# Fitting a nanobody to a universal stress protein

The target was a universal stress protein from Massilia sp.: MFKHILFPTDGSASSDIAAQSAMRFAKSIGAKITALHVLPAISPDCRAPGSQDTAAKCLLTVQHAAAEQGVPCDTLVARADDVHLAIVQAAFDKQCDLVVMSSRGLSDAPQSPPGSQTLRVLTHTQVPVLVFR

The starting binder was a 120-residue nanobody: QVQLQESGGGLVQAGGSLRLSCAASGSTSNIAEMGWYRQAPGKQRELLASITSGGSIDYADSVKDRFTISRDNAKNTVYLQINSLKPEDTAVYYCNSDTLKSGGVLLLYWGQGTQVTVSS

Structure prediction before any mutation:
Amino acid sequence: MFKHILFPTDGSASSDIAAQSAMRFAKSIGAKITALHVLPAISPDCRAPGSQDTAAKCLLTVQHAAAEQGVPCDTLVARADDVHLAIVQAAFDKQCDLVVMSSRGLSDAPQSPPGSQTLRVLTHTQVPVLVFR
Amino acid sequence: QVQLQESGGGLVQAGGSLRLSCAASGSTSNIAEMGWYRQAPGKQRELLASITSGGSIDYADSVKDRFTISRDNAKNTVYLQINSLKPEDTAVYYCNSDTLKSGGVLLLYWGQGTQVTVSS
């Protein structure tokens, strides 16, 4: 059933821990992973080398975890103000059949309740979501 | 999703020129912007030039007098003319694109890269 997982990461320790669990899970079911990092919505500075370097560092940690487990993993970068919408659109575009995420990952906005991005994904996605606590 | 294929790299003598091509295929109608980057061994990936669907062009200061970006909309292809090449320009050159989706979301795609090697 689940063959292609979308795994969003913000590079936090919580996301890195969840990545280890996601790779063990993907290996156990023979799935591949698309690792997603979401950058802020477009400004002229978004194409500067620093923006690309930040995304690359976040994604590299996930790629290393996948390589250690023998899990096929590609990467995707999105730009959006609403992280949950980026997750939904990326899953659709890559034809993912599962989203795997941390309950505390993806750096909630300062005024948002903890885990609000996870809840927004759950209420907006058309595919199953697996949440690691 | 969008697939990008770079071509036109190779070995060239210092002072020479190359024209790099990036052909886009797949769901290309929503491409908002395409750009060229390069990465030399041991260095970070560097933005060189970009062009929007509306034709707006931007260049990095380091290359604006030697490089020219252009677009053939009929072929969904973007070009980078690289002139007066120096050994320091040796790198893998990458194309990328931004594709617009619902909710103000942009998805960024990358090609596999094409090697440019400049001999002295």

The site comprised a target helix running through Leu85 to Lys94, a strand from Leu76 to Ala80, and a loop bearing Pro44, Asp45 and Arg47. The binder's CDR3 lay against the helix and paired with the strand, while its CDR1 and framework met the loop. Numbering is sequential along each chain, without an antibody scheme.

Every structure and binding outcome here came from computation, not experiment. Each round made its swaps on the best design so far, which we'll call the reference.

## CDR3 against the helix and strand

We began with V105T and L108R, and predicted binding came out far weaker, with no reliable pose. Binder Val105 had rested on target Leu85, Ala86 and Gln89, and Leu108 on the strand. Threonine may have been too polar for that helix patch, or arginine repelled by target Arg79.

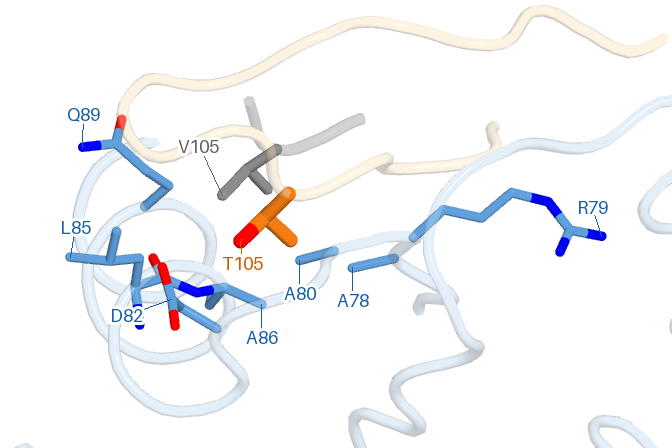
V105T overlaid on the reference pose near target Leu85, Ala86 and Gln89, with the old side chain gray, the new one orange and target residues blue. The close-ups each come from a single predicted structure, whose polar contacts are dashed; the discussion ignores those that don't recur across predictions.

The next swaps, E33S, K101M and S102P, helped predicted binding. The binder gave up salt bridges from Glu33 to target Arg47 and from Lys101 to target Asp93. Met101 still leaned on target Gln89, and Pro102 sat against it more fully than serine had. Proline may also have stiffened CDR3. This trio became the reference.

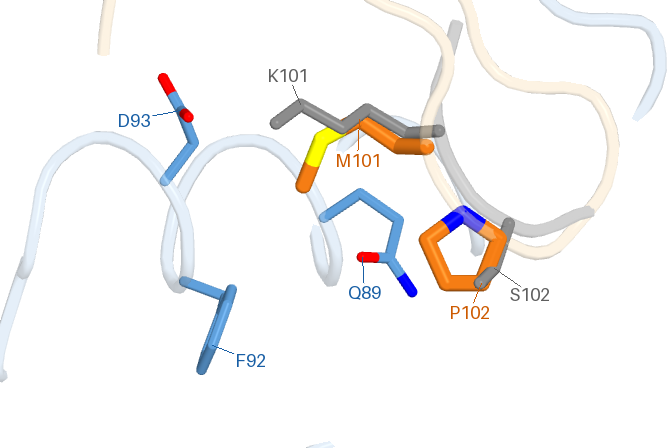
K101M and S102P beside target Gln89, Phe92 and Asp93.

Introduced together, D98L and L106Y were a large setback in the model. Binder Asp98 had formed a salt bridge with target Arg47, and Leu106 a backbone hydrogen bond with target Arg79. The variant found no convincing placement, so we couldn't see which swap was at fault.

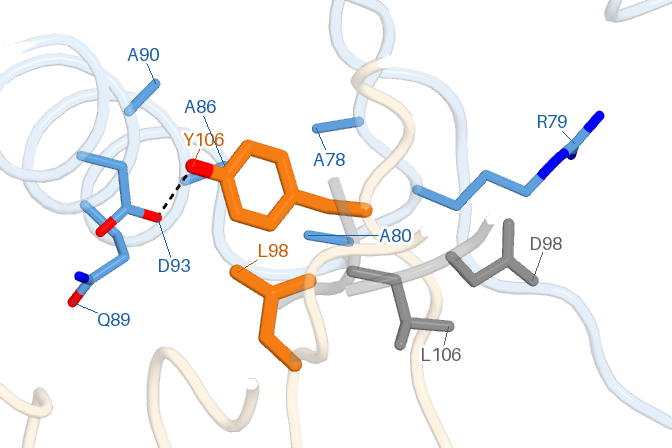
L106Y and D98L, with target Arg79, Gln89 and Asp93 among the residues drawn.

For L107K with L108W, computed binding was much weaker than the reference's, and the pose was uncertain. Binder Leu107 had nestled against target Leu76, Ala90 and Asp93, while Leu108 paired with target Val77. Lysine in that largely nonpolar hollow may have been costly, as may tryptophan's bulk on the strand.

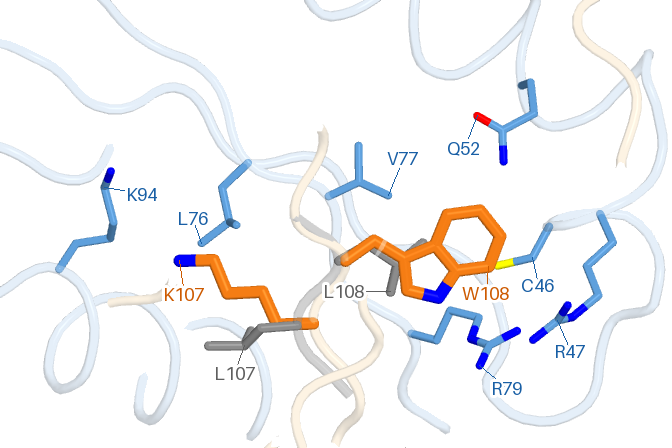
L108W and L107K overlaid on the reference pose, with target Leu76, Val77 and Arg79.

S56R, D98L and L106Y brought a steep decline in predicted affinity, again without a dependable pose. Binder Ser56, in CDR2, had made no lasting contact, and arginine there did not rescue the other two swaps.

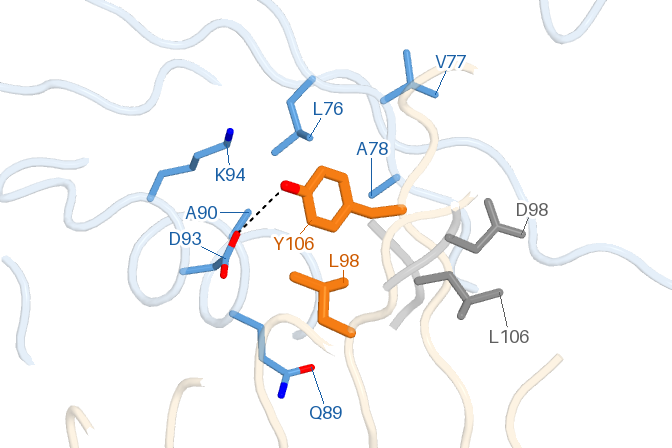
L106Y and D98L, shown with target Leu76, Ala78, Ala90 and Asp93.

## The edges and middle of CDR3

With S50Q, G104A and Y109H, modelled binding came out weaker. Binder position 50 lost its glancing contact with target Arg47, and Ala104 merely brushed the strand, as glycine had. Binder Tyr109 had lain on target Leu76 and hydrogen-bonded to Asp93, whereas the smaller histidine hardly reached either, a plausible source of the loss.

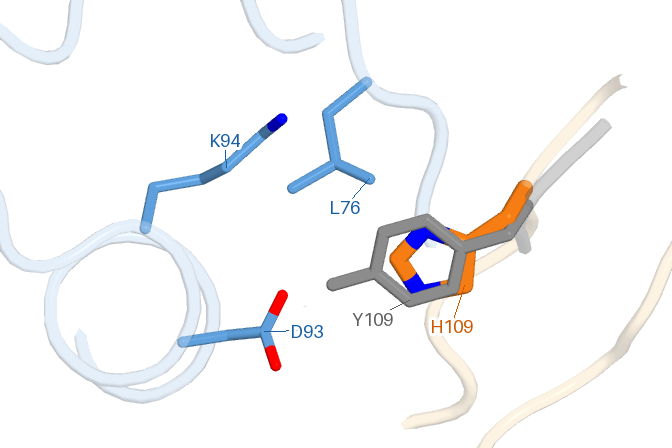
Y109H near target Leu76, Asp93 and Lys94.

The S33A, L106K and Y109W round was about neutral for predicted binding, and the reference stayed. Binder Ala33 lost a faint contact with target Arg47, while Lys106 kept the backbone bond to target Arg79. Trp109 gave up tyrosine's hydrogen bond but spread across target Leu76, Asp93 and Lys94, so its broad ring may have compensated.

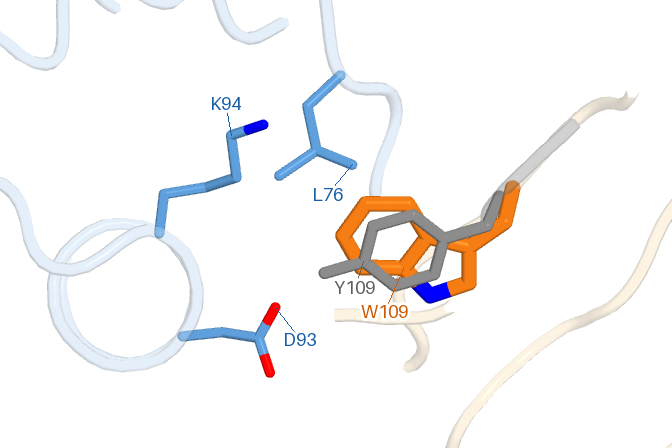
Y109W alongside target Leu76, Asp93 and Lys94.

P102L, V105L and Y109L were a major setback for expected binding and left no trustworthy pose. All three positions had touched the target helix: Pro102 at Gln89, Val105 at Leu85 through Gln89, and Tyr109 at Asp93. Leucine was nonpolar enough, but perhaps couldn't replace their rigidity, compactness or aromatic surface.

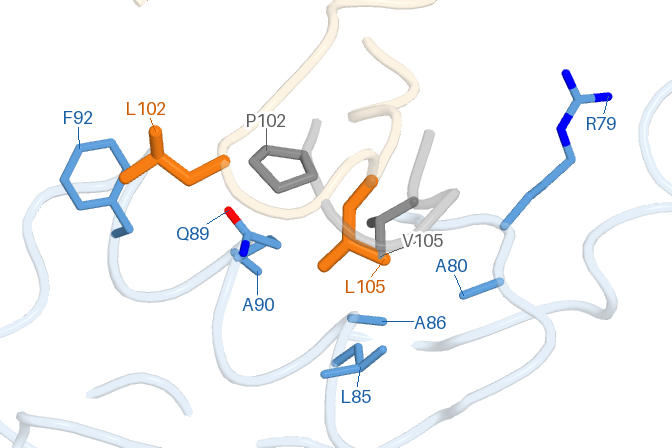
V105L and P102L overlaid on the reference pose near target Leu85, Ala86 and Gln89.

When we turned to L107T and L108F, predicted binding was far below the reference's, and the complex was unresolved. Threonine offered less nonpolar surface than binder Leu107 had against target Leu76 and Ala90, and phenylalanine added bulk beside target Val77. Either could have disturbed the strand pairing.

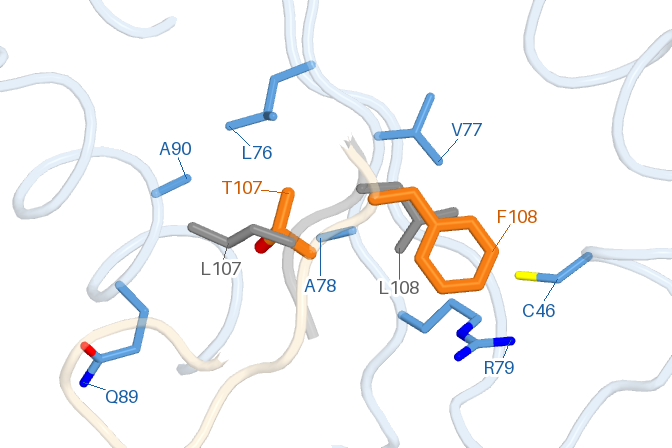
L108F and L107T overlaid on the reference pose, with target Val77, Arg79 and Ala90.

G103A and V105F produced a sharp fall in computed affinity, with no credible placement. Binder Gly103 had only grazed target Leu85, but its flexibility may have let CDR3 turn. Alternatively, phenylalanine may have been too large for valine's seat by target Ala86.

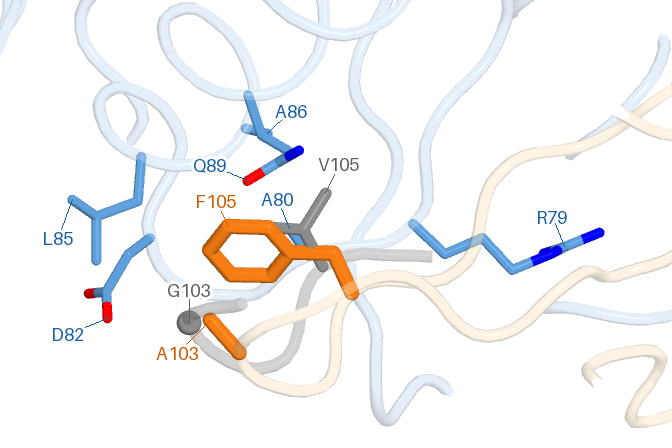
G103A and V105F near target Leu85, Ala86 and Gln89.

## The target loop and the neighbouring strand

With S56R and L108E, predicted binding came out stronger. Binder Arg56 reached target Asp45, where serine had made no steady contact, and hydrogen-bonded to its backbone. Glu108 kept leucine's backbone bond to target Val77 and traded some packing for a salt bridge with Arg79. Binder Ser33 also gained hydrogen bonds to target Arg47. Both new charges faced opposite ones, which probably helped, and the pair joined the reference.

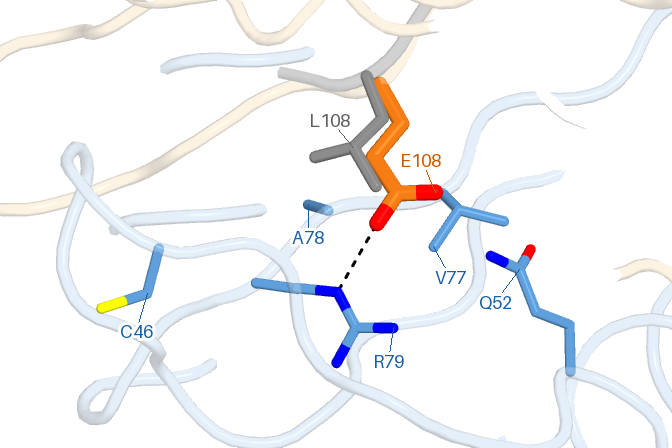
L108E beside target Val77, Ala78 and Arg79.

M34W and L107F hurt modelled binding badly. Binder position 34 only skimmed target Arg47, before and after. Phe107 kept leucine's neighbours and added target Gln89, but binder Val105 lost that residue, and Gln1 loosened from target Asp93 and Lys94. The ring may have wedged the surfaces apart, or tryptophan may have strained the nanobody's core.

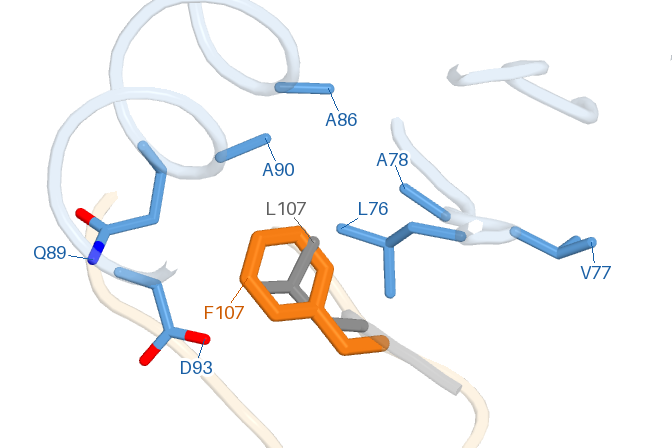
L107F among target Leu76, Ala78, Gln89 and Ala90.

M34I with D98L was an improvement for predicted binding, and both were carried forward. Binder Ile34 stayed marginal, while Leu98 replaced the salt bridge to target Arg47 with packing; arginine's long aliphatic stem can suit a nonpolar neighbour. Elsewhere, binder Tyr37 hydrogen-bonded to Arg47, Ala32 met target Pro44, and Arg45 paired with the backbone of target Ser51. This cast suspicion on L106Y in the earlier D98L rounds, although the background had changed since.

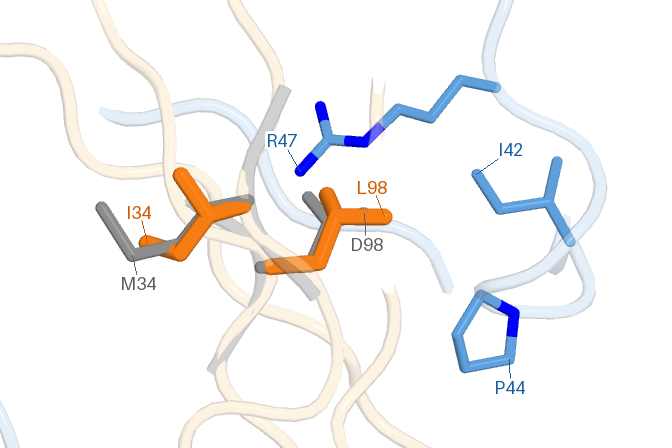
D98L and M34I with target Ile42, Pro44 and Arg47.

For D58T, L106Y and L107F, expected binding was much weaker than the reference's. Binder Thr58 stayed peripheral. Tyr106 kept leucine's contacts with target Pro44 and Arg79 but lost Ile42, and Phe107 again reached target Gln89. The framework lost backbone bonds to target Pro49 and Ser51, suggesting that the binder had shifted.

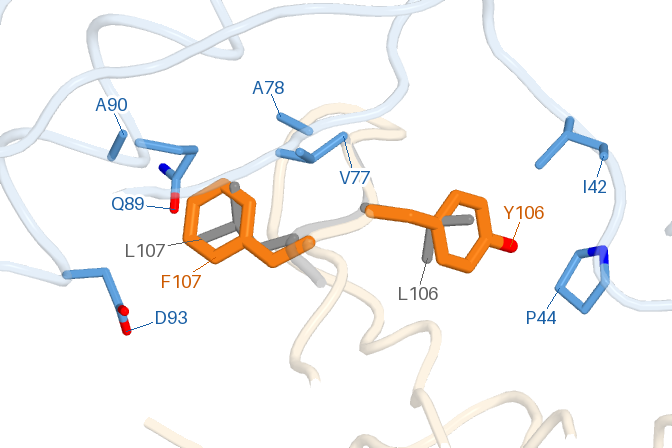
L107F and L106Y near target Ile42, Pro44, Gln89 and Ala90.

S33Q, L98Y and G104M led to a large drop in predicted affinity and no settled pose. Binder Ser33 had hydrogen-bonded to target Arg47, Leu98 had lain against it, and Gly104 had skirted the target strand. Each swap added bulk, so crowding was a possible cause.

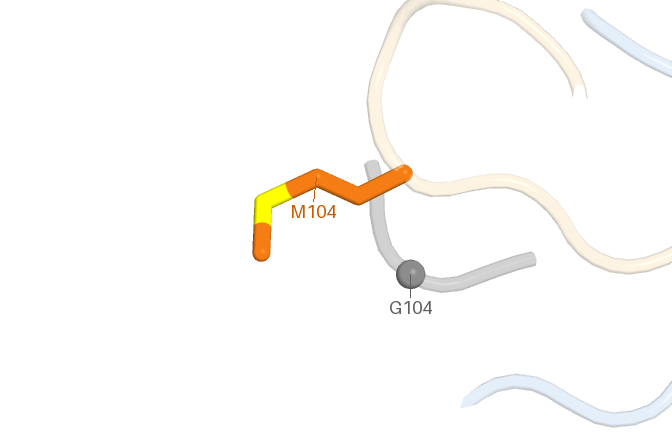
G104M overlaid on the reference pose, with no target residue near enough to draw.

With L106Y and L107F alone, computed binding came out far weaker, so D58T wasn't needed for such a decline. Binder Tyr106 again lost target Ile42. Phe107 picked up target Gln89 while binder Val105 lost it, and Tyr109's hydrogen bond to target Asp93 disappeared. The rings seemed to displace their neighbours.

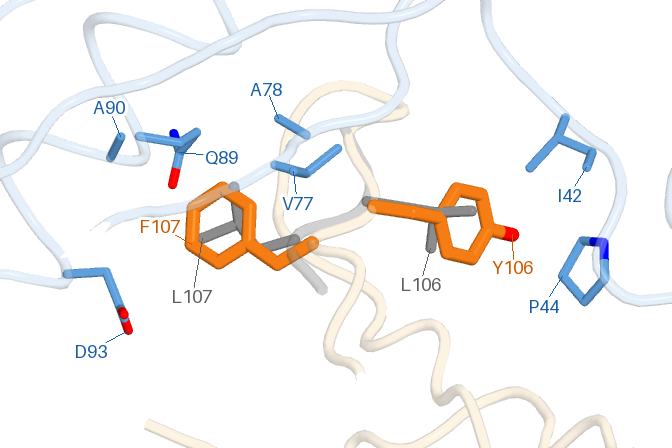
L106Y and L107F with target Ile42, Pro44, Gln89 and Asp93.

## What this target wants

The best design was the reference formed in the M34I and D98L round. It carried E33S, M34I, S56R, D98L, K101M, S102P and L108E, had a confidently modelled interface, and was predicted to bind far better than the start.

Its sequence was: QVQLQESGGGLVQAGGSLRLSCAASGSTSNIASIGWYRQAPGKQRELLASITSGGRIDYADSVKDRFTISRDNAKNTVYLQINSLKPEDTAVYYCNSLTLMPGGVLLEYWGQGTQVTVSS

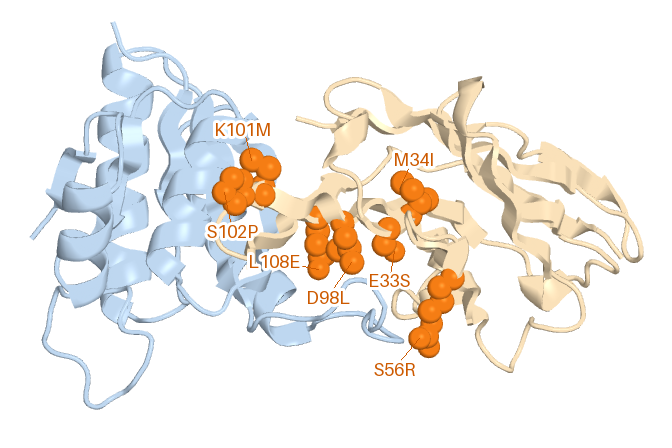
The whole final complex, with the target pale blue, the binder pale orange and side chains changed from the start as orange spheres.

Swaps always came in groups, so lessons about single positions remain inferences. Against the target helix, the predictions favored moderately sized nonpolar residues on the binder: Met101 and Pro102 at Gln89, Val105 by Leu85 and Ala86, and Leu107 between Leu76 and Ala90. Binder position 109 seemed to need a large aromatic, tyrosine or tryptophan.

Along the target strand, they favored backbone pairing through binder positions 106 and 108, with glutamate at 108 facing Arg79. At the target loop, they favored binder Arg56 beside Asp45, and Ser33, Tyr37 and Leu98 around Arg47. Hydrogen bonds and packing served there without the acidic side chains at 33 and 98.

The predictions argued against replacing binder Val105 or Leu107, against tyrosine at 106, where lysine appeared tolerable, and against arginine or aromatics at 108. Every variant with one of those swaps fared far worse in the model.